The target is nitrogen regulation protein C from Dermatophilus congolensis; the sequence below may be one domain of it. Proteins of this response-regulator type typically switch bacterial genes on or off when phosphorylated.

Target sequence: MTVIKVGLVDDQELFTSGLALIVDSQKDLAACWQARNGREALDCQAATRADVTLMDVRMPVMNGLQAIKRWFGGRVIVLTTFDDEDYLTEALAHGASGFLVKDSAPRDILAAVRTVHAGDAVISPRSTRQLLARVQPVLRSSTGVAQATQRVGLTAREVEVLTLVASGLSNAEIAEKLWISLPTVKTHVSQVFHKTGSRDRVQAVLWACAHGVITRDKLLKELMLATDVPL

The starting binder is a minibinder of 78 residues.

Starting binder sequence: SSSSVKRFTFTFDDPDGNKARVVLFLDKSGNAQVFYLRKDDDDDFPDIEPVAEFENLKESEVGEIAREAIEFVRRRLR

A model of the two together, with the target as the first chain:
């Protein structure tokens, strides 16, 4: 069993001490370093590569967004005490793999770490909608969309998988919807990431929207139905 | 600078006879967080639960707070 190395970044040492306890309680996880700001986090990452980093947004010296823009060698989950739409969108656009509130139950934090390490993202339908609201899709004719997906070598099945990824479905949900195994879905998702040049699920969603594979209006309609939001 | 957070660990037997721990973190300002850790079984990941938070806690008070946290947890586990 390979142990997932977890980096912890927050200017409140009490909070990172508690996170380290949570992470180290698990046989498959280890807190490999703690940092109090983005600069320290980058230095720690250079010395010891964490697979997943839990990173606070608001810190002195270098905040979490500045650190994410320079991040390397692992995945980042943003933690915050506030639902800040500007930080969410910017963090995800610059490579964060997820977003959680600091009040999240230990079980949810641990699940997010494992999910992100497995190559998924921790993104709610609400967070997906907020991300898509900031993307300017370049819509051409329907032949332009077909040309874009064919140009990068996506198969029909991979386009279907990409569409479901962009709609906010997890790999398990895609497996259920398509009646195929979870390992098969993971293979398709990996191929989609490779062919679109996407380093993770968030980047694949951005690619899909930018190339018209899924429209912002269609996704917003589906998210409204899922959340039972009145018109 | 060096770490300003002290860690205190208190091991006890829960009502079912399982080993459990209360872990308290205390910073220099007197802010504290208290956690309860319970091991479910040999193959399971232990449960972790935040129990309490404090302000203005003196280090001399840590033992009493730990006892209260243990008693609180024992009542909930019955």
């Amino acid at each position: 069993m390979t142990v997932i190395k977890v980096g912890l970044v927050d200017d409140q040492e009490l909070f990172t001490s508690g996170l380290a306890l949570i992470v180290d309680s698990q046989k498959d996880l280890a807190a490999c370093w703690q940092a109090r700001n983005g600069r320290e986090a980058l230095d720690c990452q250079a010395a010891t590569r964490a697979d997943v980093t839990l990173m606070d947004v608001r810190m002195p010296v270098m905040n979490g967004l500045q650190a994410i823009k320079r991040w390397f060698g692992g995945r980042v989950i943003v933690l915050t005490t506030f639902d800040d739409e500007d930080y969410l969108t910017e963090a995800l656009a610059h490579g964060a793999s997820g977003f959680l509130v600091k009040d999240s139950a230990p079980r949810d934090i641990l699940a997010a770490v494992r999910t992100v390490h497995a190559g998924d993202a921790v993104i709610s339908p609400r967070s997906t909608r907020q991300l898509l609201a900031r993307v300017q899709p370049v819509l051409r004719s329907s032949t332009g969309v077909a040309q874009a997906t064919q140009r990068v070598g996506l198969t029909a099945r991979e386009v279907e998988v990409l569409t479901l990824v962009a709609s906010g479905l997890s790999n398990a949900e895609i497996a259920e919807k398509l009646w195929i195994s979870l390992p098969t879905v993971k293979t398709h998702v990996s191929q989609v990431f490779h062919k679109t040049g996407s380093r993770d699920r968030v980047q694949a969603v951005l690619w899909a929207c930018a190339h018209g594979v899924i429209t912002r209006d269609k996704l917003l309609k589906e998210l409204m139905l899922a959340t039972d939001v009145p018109l | 600078s060096s770490s300003s957070v002290k860690r205190f660990t208190f091991t006890f037997d829960d009502p079912d006879g399982n080993k459990a721990r209360v872990v308290l973190f205390l910073d220099k300002s007197g802010n504290a967080q208290v956690f309860y850790l319970r091991k479910d079984d040999d193959d399971d990941f232990p449960d972790i639960e935040p129990v309490a938070e404090f302000e203005n806690l003196k280090e001399s008070e840590v033992g009493e707070i730990a006892r209260e946290a243990i008693e609180f947890v024992r009542r909930r586990l019955r």

The site lies mostly on target helices. L14, L21 and I22 supply greasy surface, S17, G18 and S25 are small, and P106 and R114 sit nearby. E13 adds negative charge, and a loop of Q26, K27 and D28 forms a polar edge. The binder meets this with strands 2 and 3, notably F25, F35 and L37, while its loops reach E13 at one end and the Q26–D28 loop at the other.

The structures are computed, and so is every effect on binding, judged from a structure prediction model's scoring of the interface; nothing here is measured. Each round tests substitutions on the baseline, the best design so far.

Round 1: position 25

Is this binder improved by F to L at position 25, in strand 2?

Prediction: It appears so; binding is expected to improve, and L25 joins the baseline. F25 lies against the target's S17, G18 and L21, whereas L25 keeps only S17. Binder V5 now reaches S17 too. A plausible reading is that a smaller greasy side chain suits this spot beside small residues better than a bulky ring.

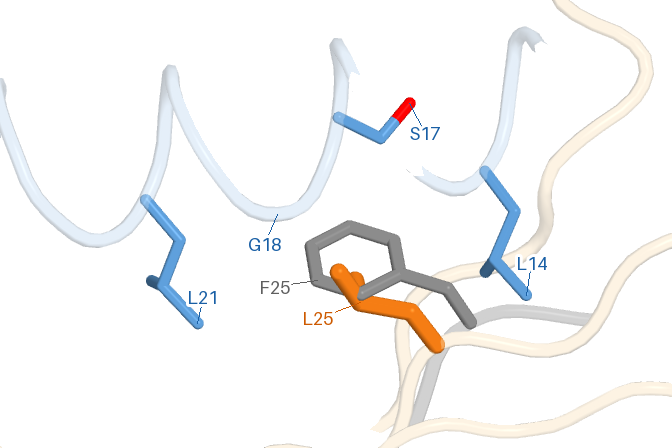
F to L at position 25, with the old side chain gray, the new one orange, and target residues L14, S17, G18 and L21 blue. Here and below, any dashes link polar atoms that lie close in one sampled model; a bond that most other predictions lack is treated as absent in the text.

Round 2: positions 27 and 43

Should I prioritize D to Y at position 27 with D to E at position 43 when choosing which binders to make?

Prediction: No, deprioritize the pair; binding is predicted to fall sharply, and the baseline stays. In the baseline, D27 in strand 2 lightly meets the target's L14, and D43 in a loop lightly meets K27. The model settles on no reliable placement for the variant, so its contacts explain nothing, and the two substitutions cannot be separated.

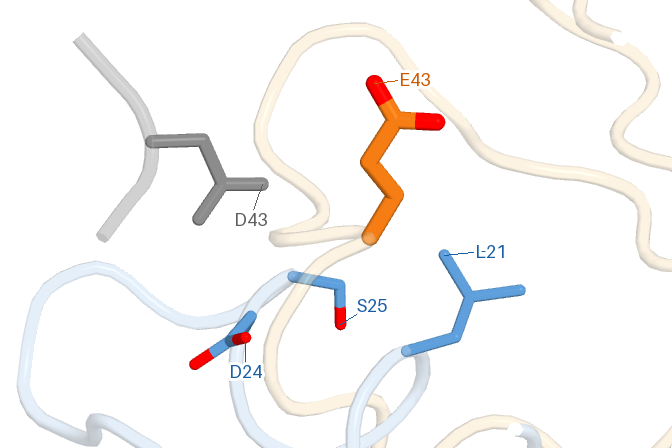
D to E at position 43, the variant laid onto the earlier design's pose, near target residues L21, D24 and S25.

Round 3: position 32

I'd be much obliged if you could tell me whether A to P at position 32 improves the affinity of this binder for the target.

Prediction: No, affinity is expected to drop a long way, and the baseline keeps A32. This strand 3 residue only grazes the target's L14, so little contact is at stake. The variant has no trustworthy pose. Proline is rigid and lacks a backbone N–H, so it may disturb the strand itself.

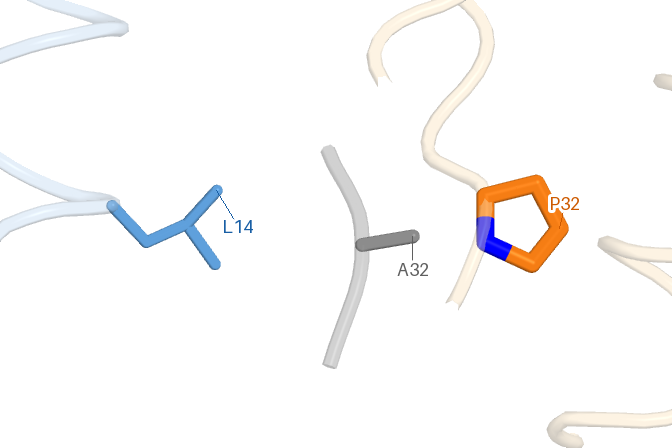
A to P at position 32, the variant laid onto the earlier design's pose, near target residue L14.

Round 4: positions 14 and 50

Is this binder improved by D to A at position 14 together with P to L at position 50?

Prediction: It appears so; binding is predicted to improve, and both substitutions join the baseline. Residue 14, in strand 1, has no steady target contact before or after. In strand 4, P50 rests on the target's P106, while L50 only skims it. Binder L37 also loses L21. The contacts thin out, so they don't explain the gain, nor show which substitution brings it.

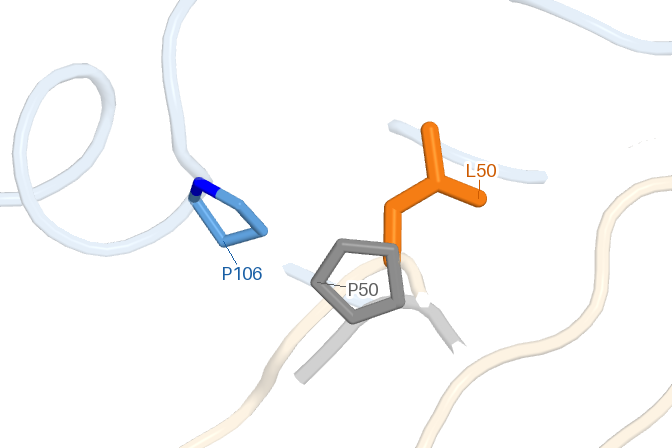
P to L at position 50, near target residue P106.

Round 5: positions 25, 27 and 35

Should I prioritize the set of L to V at position 25, D to L at position 27 and F to H at position 35?

Prediction: No, deprioritize it; binding is predicted to fall sharply, and the baseline stays. Before the change, L25 touches the target's S17, D27 grazes L14, and F35 in strand 3 covers G18, L21 and I22. No dependable pose emerges afterwards. Histidine is more polar than phenylalanine and may suit that greasy patch poorly, but the round cannot single it out.

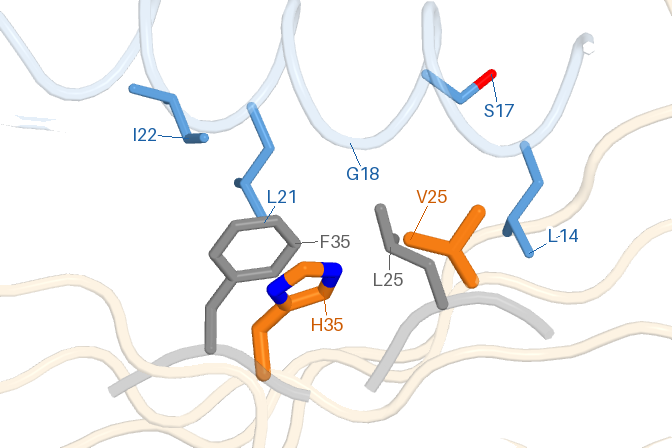
F to H at position 35 and L to V at position 25, near target residues L14, S17, G18, L21 and I22.

Round 6: position 35

Could you kindly tell me whether F to L at position 35 improves the affinity of this binder for the target?

Prediction: No, affinity is expected to drop a long way, and F35 stays in the baseline. L35 still meets the target's L21 and I22 but loses G18, and binder I48 lets go of L21. With only one substitution, the loss belongs to this position. Leucine lacks the broad, flat ring, which probably leaves the patch less well covered.

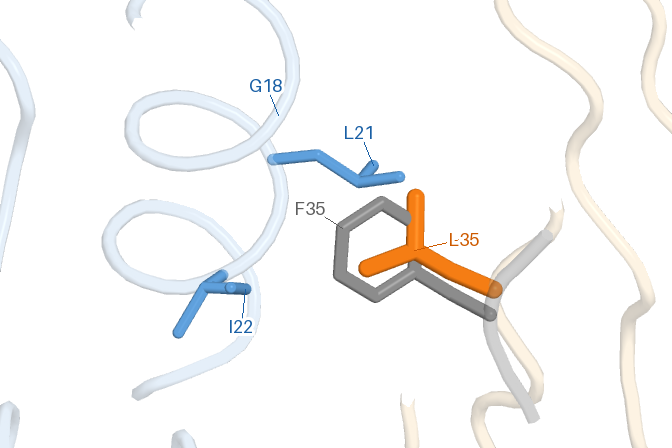
F to L at position 35, near target residues G18, L21 and I22.

Round 7: positions 31 and 49

Is this binder improved by N to M at position 31 together with E to Y at position 49?

Prediction: It appears not; binding is predicted to be about unchanged, and the baseline stays. Residue 31, in strand 3, brushes the target's L14 before and after, and residue 49, in strand 4, does the same at P106. Binder D27 settles on L14 and Q33 on F15, with no predicted benefit. Larger side chains seem to find little extra to hold here.

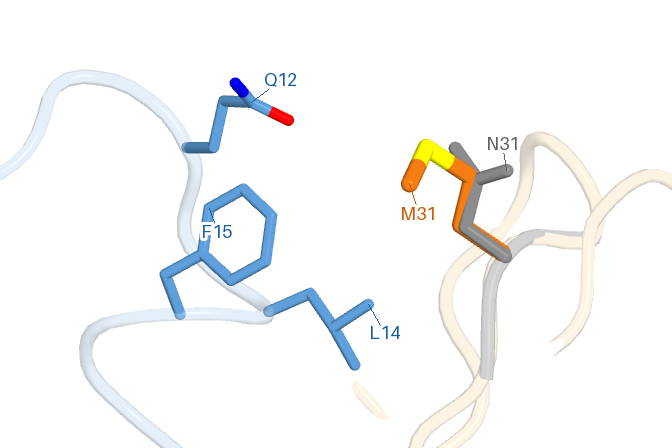
N to M at position 31, the old binder laid onto the new pose, near target residues Q12, L14 and F15.

Round 8: positions 45, 46 and 48

Should I prioritize F to N at position 45, P to W at position 46 and I to V at position 48, made together?

Prediction: Yes, prioritize the set; binding is predicted to rise, and all three join the baseline. F45 sits on the target's D28; N45 moves to Q26, and its side chain hydrogen-bonds to the backbone of K27. W46 keeps the backbone hydrogen bond to Q26 that P46 makes, adds one with the backbone of S25, and rests on S25. V48 trades L21 and I22 for P106, while binder L37 regains L21. Polar asparagine plausibly suits this polar loop, though the gain belongs to the set.

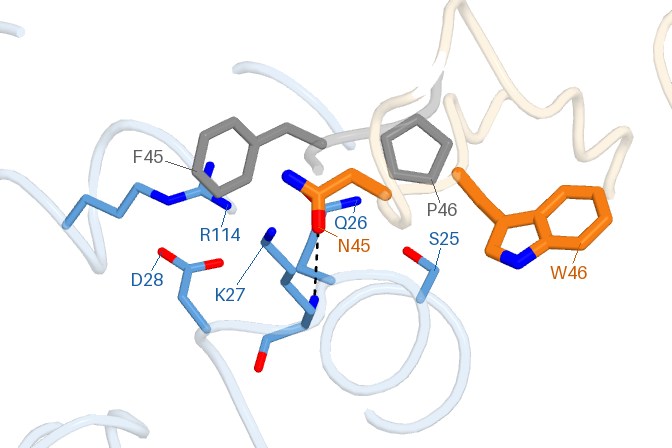
F to N at position 45 and P to W at position 46, near target residues S25, Q26, K27, D28 and R114.

Round 9: positions 11 and 33

I'd be grateful to know whether T to P at position 11 with Q to M at position 33 improves the affinity of this binder for the target.

Prediction: Yes, affinity is expected to improve, and both join the baseline. Residue 11, in strand 1, has no steady target contact in either version. In strand 3, Q33 and M33 both lie on the target's L14. Greasy methionine is a more natural partner for leucine than polar glutamine, which may help, but the substitutions are not tested apart.

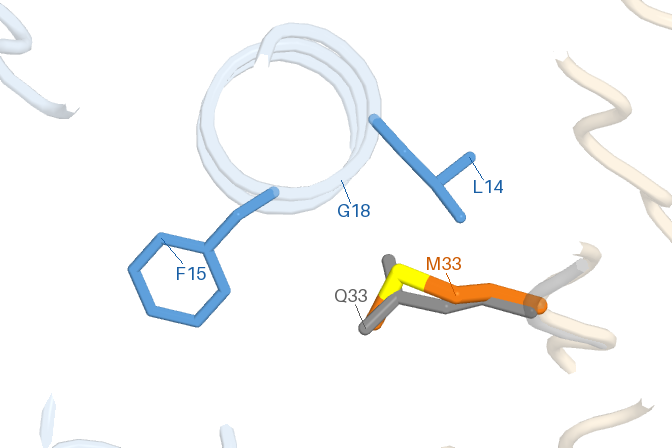
Q to M at position 33, near target residues L14, F15 and G18.

Round 10: positions 5 and 27

Is this binder improved by V to F at position 5 together with D to A at position 27?

Prediction: It appears not; binding is predicted to worsen greatly, and the baseline stays. V5, in a loop, touches the target's E13, L14 and S17; F5 loses L14. A27 and binder L25 both gain L14, but binder D44 loses its salt bridge with K27. The larger ring may fit less well at position 5, though the pair leaves that open.

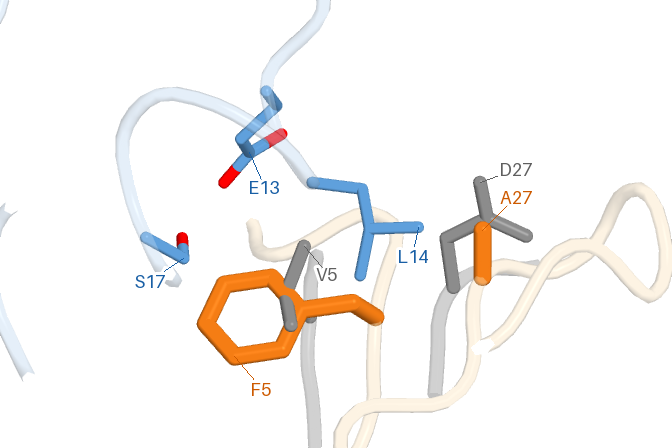
V to F at position 5 and D to A at position 27, near target residues E13, L14 and S17.

Round 11: position 35

Should I prioritize F to T at position 35 when choosing which binders to make?

Prediction: No, deprioritize it; binding is predicted to fall, and F35 stays. T35 keeps the target's L21 but gives up G18 and I22. Binder M33 picks up G18, while D44 loses its salt bridge with K27. Threonine is smaller and partly polar, so it probably covers this greasy patch poorly.

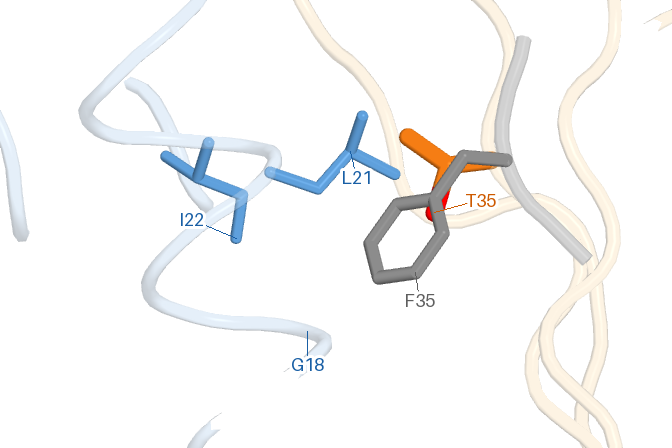
F to T at position 35, near target residues G18, L21 and I22.

Round 12: positions 3, 4 and 44

Might I ask whether S to P at position 3, S to G at position 4 and D to E at position 44 together improve the affinity of this binder for the target?

Prediction: No, affinity is expected to hold about steady, and the baseline stays. S3 and S4 hydrogen-bond to the target's E13; P3 and G4 merely graze it. E44 still lies on K27, though the salt bridge D44 makes is no longer seen. These polar links may therefore count for little in the prediction, unless effects within the set cancel.

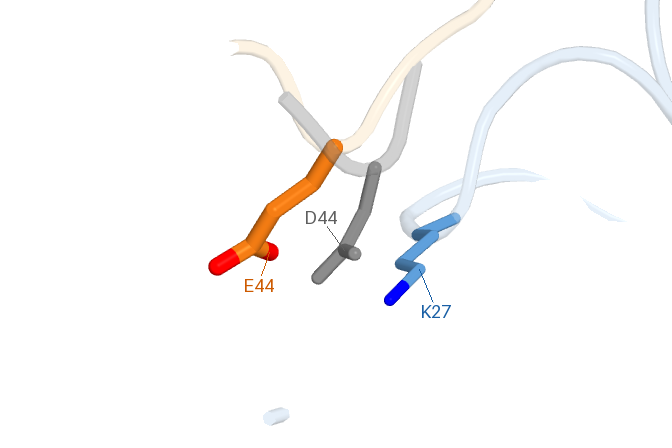
D to E at position 44, near target residue K27.

Round 13: positions 23 and 33

Is this binder improved by V to I at position 23 together with M to F at position 33?

Prediction: It appears not; binding is predicted to stay about the same, and so does the baseline. I23, in strand 2, holds the target's L21 as V23 does. F33 keeps L14 and adds F15, and binder L25 gains L21. All the side chains involved are greasy, so the added bulk perhaps offers little new.

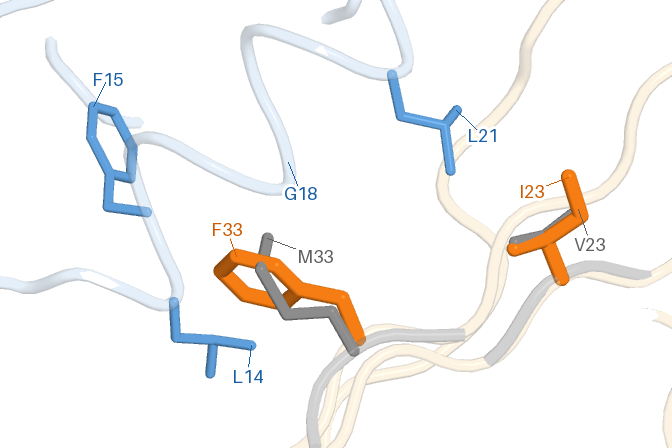
M to F at position 33 and V to I at position 23, near target residues L14, F15, G18 and L21.

Round 14: position 49

Should I prioritize E to G at position 49 when choosing which binders to make?

Prediction: No particular reason to; binding is predicted to be about unchanged, and E49 stays. Both versions only brush the target's P106. Since glycine has no side chain to speak of, the glutamate's probably contributes little here.

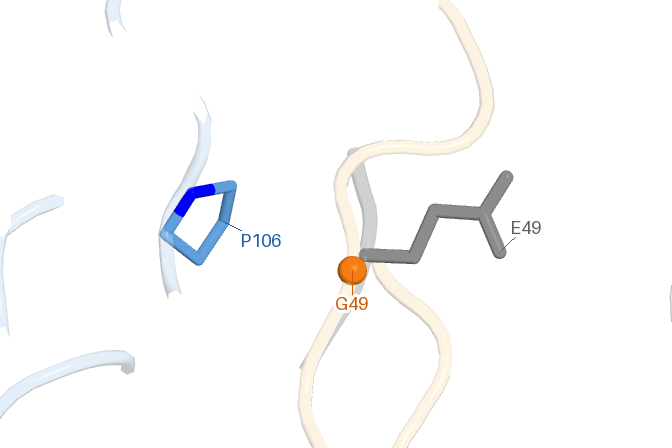
E to G at position 49, near target residue P106.

Round 15: positions 31 and 48

I'd be much obliged to learn whether N to L at position 31 with V to A at position 48 improves the affinity of this binder for the target.

Prediction: No, affinity is expected to drop, and the baseline stays. L31 grazes the target's L14, just as N31 does. V48 sits firmly on P106, but A48 only skims P106 and I22. Binder W46 no longer rests on S25, though it hydrogen-bonds there through its backbone, and D44 loses its salt bridge with K27. Alanine's small size may leave P106 under-covered, but the pair is not separated.

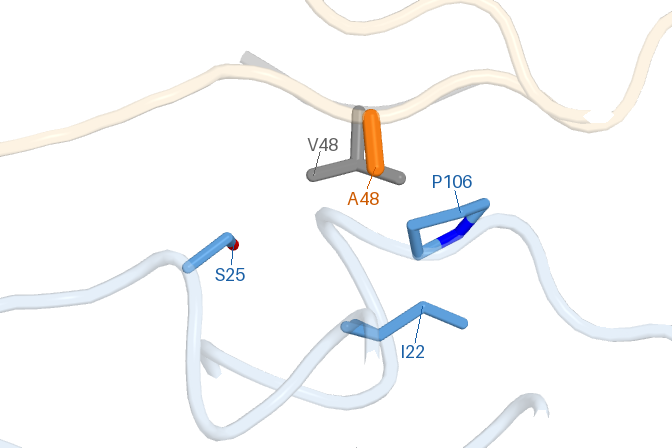
V to A at position 48, near target residues I22, S25 and P106.

Round 16: positions 37 and 45

Is this binder improved by L to Y at position 37 together with N to V at position 45?

Prediction: It appears not; binding is predicted to worsen greatly, and the baseline stays. L37, in strand 3, lies on the target's L21; Y37 instead rests on S25, and its side chain hydrogen-bonds to L21's backbone. V45 has no steady contact, so N45's links to Q26 and K27 vanish. Binder W46 also loses its backbone bond with S25, while L25 gains L21. Valine's side chain cannot hydrogen-bond as asparagine's does, which may be part of the loss.

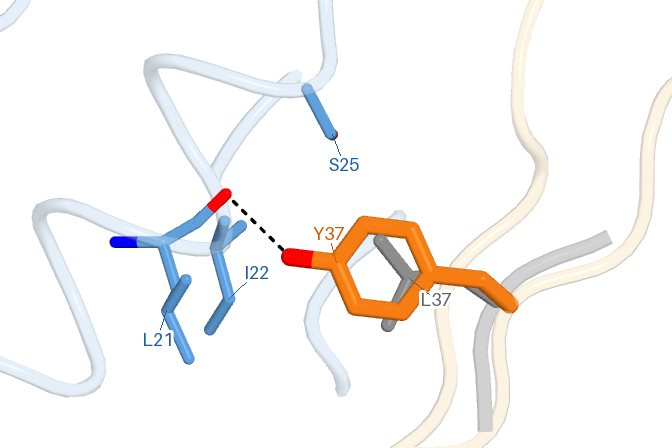
L to Y at position 37, near target residues L21, I22 and S25.

Round 17: positions 33 and 35

Should I prioritize M to R at position 33 with F to I at position 35?

Prediction: No, deprioritize the pair; binding is predicted to fall sharply, and the baseline stays. R33 still lies on the target's L14, but I35 keeps only L21, losing G18 and I22. A charged arginine is a poor match for leucine, and isoleucine lacks phenylalanine's ring; either could contribute.

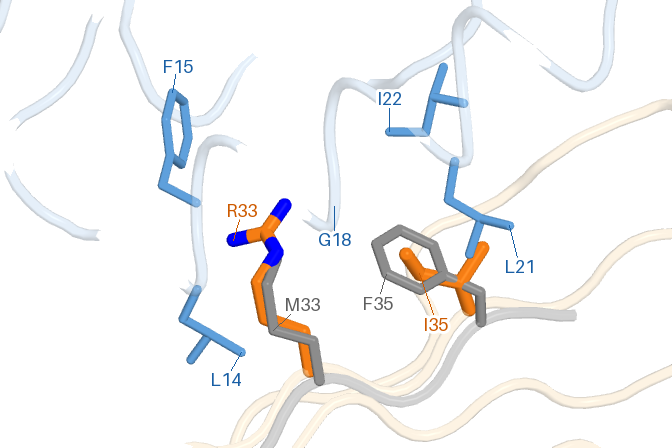
F to I at position 35 and M to R at position 33, near target residues L14, F15, G18, L21 and I22.

Round 18: position 23

Would you kindly tell me whether V to T at position 23 improves the affinity of this binder for the target?

Prediction: No, affinity is expected to be about steady, and V23 stays. Both side chains rest on the target's L21. They are close in size, which may be why the swap matters so little.

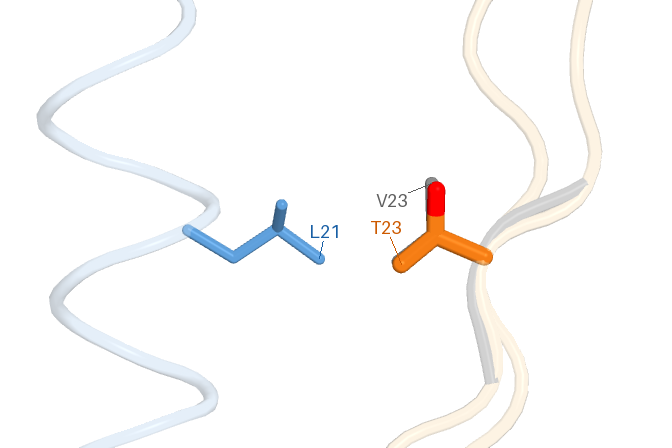
V to T at position 23, near target residue L21.

The design that results

The best design overall is the baseline set in round 9. It carries P11, A14, L25, M33, N45, W46, V48 and L50, and its binding is predicted to be far better than the starting binder's.

Final binder sequence: SSSSVKRFTFPFDAPDGNKARVVLLLDKSGNAMVFYLRKDDDDDNWDVELVAEFENLKESEVGEIAREAIEFVRRRLR

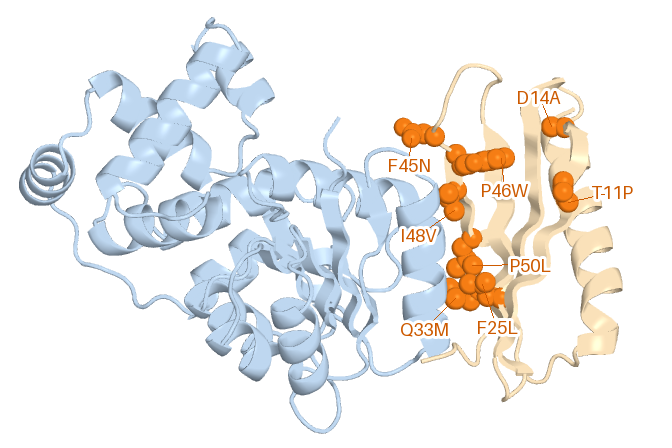
The whole final complex, target pale blue and binder pale orange, with side chains that differ from the start as orange spheres.

What this target wants from a binder

The predictions favor a greasy centre above all. Position 35 carries the clearest lesson: phenylalanine covers the target's G18, L21 and I22, and leucine or threonine alone weakens predicted binding. Histidine and isoleucine also appear only in losing combinations.

Around it, the predictions favor leucine over phenylalanine at 25. Methionine at 33 is a sensible choice against L14; phenylalanine there looks tolerable, while arginine appears only in a losing pair. Leucine at 37 against L21 and valine at 48 against P106 are worth keeping, though their replacements are tested only alongside other changes. Position 23 needs modest bulk against L21 and accepts threonine.

At the polar edge, asparagine at 45 and tryptophan at 46 suit the S25–K27 stretch as part of a winning set, so their separate worth is unknown. The hydrogen bonds to E13 from positions 3 and 4 look dispensable, and position 49 looks free to vary.

What to avoid is proline at 32, inside strand 3, and any trade of F35 for a smaller side chain. Changes at 27 occur only in losing combinations, so the predictions favor leaving that aspartate alone without showing that it matters by itself. Added contact is no guarantee either: several rounds gain some without any predicted benefit.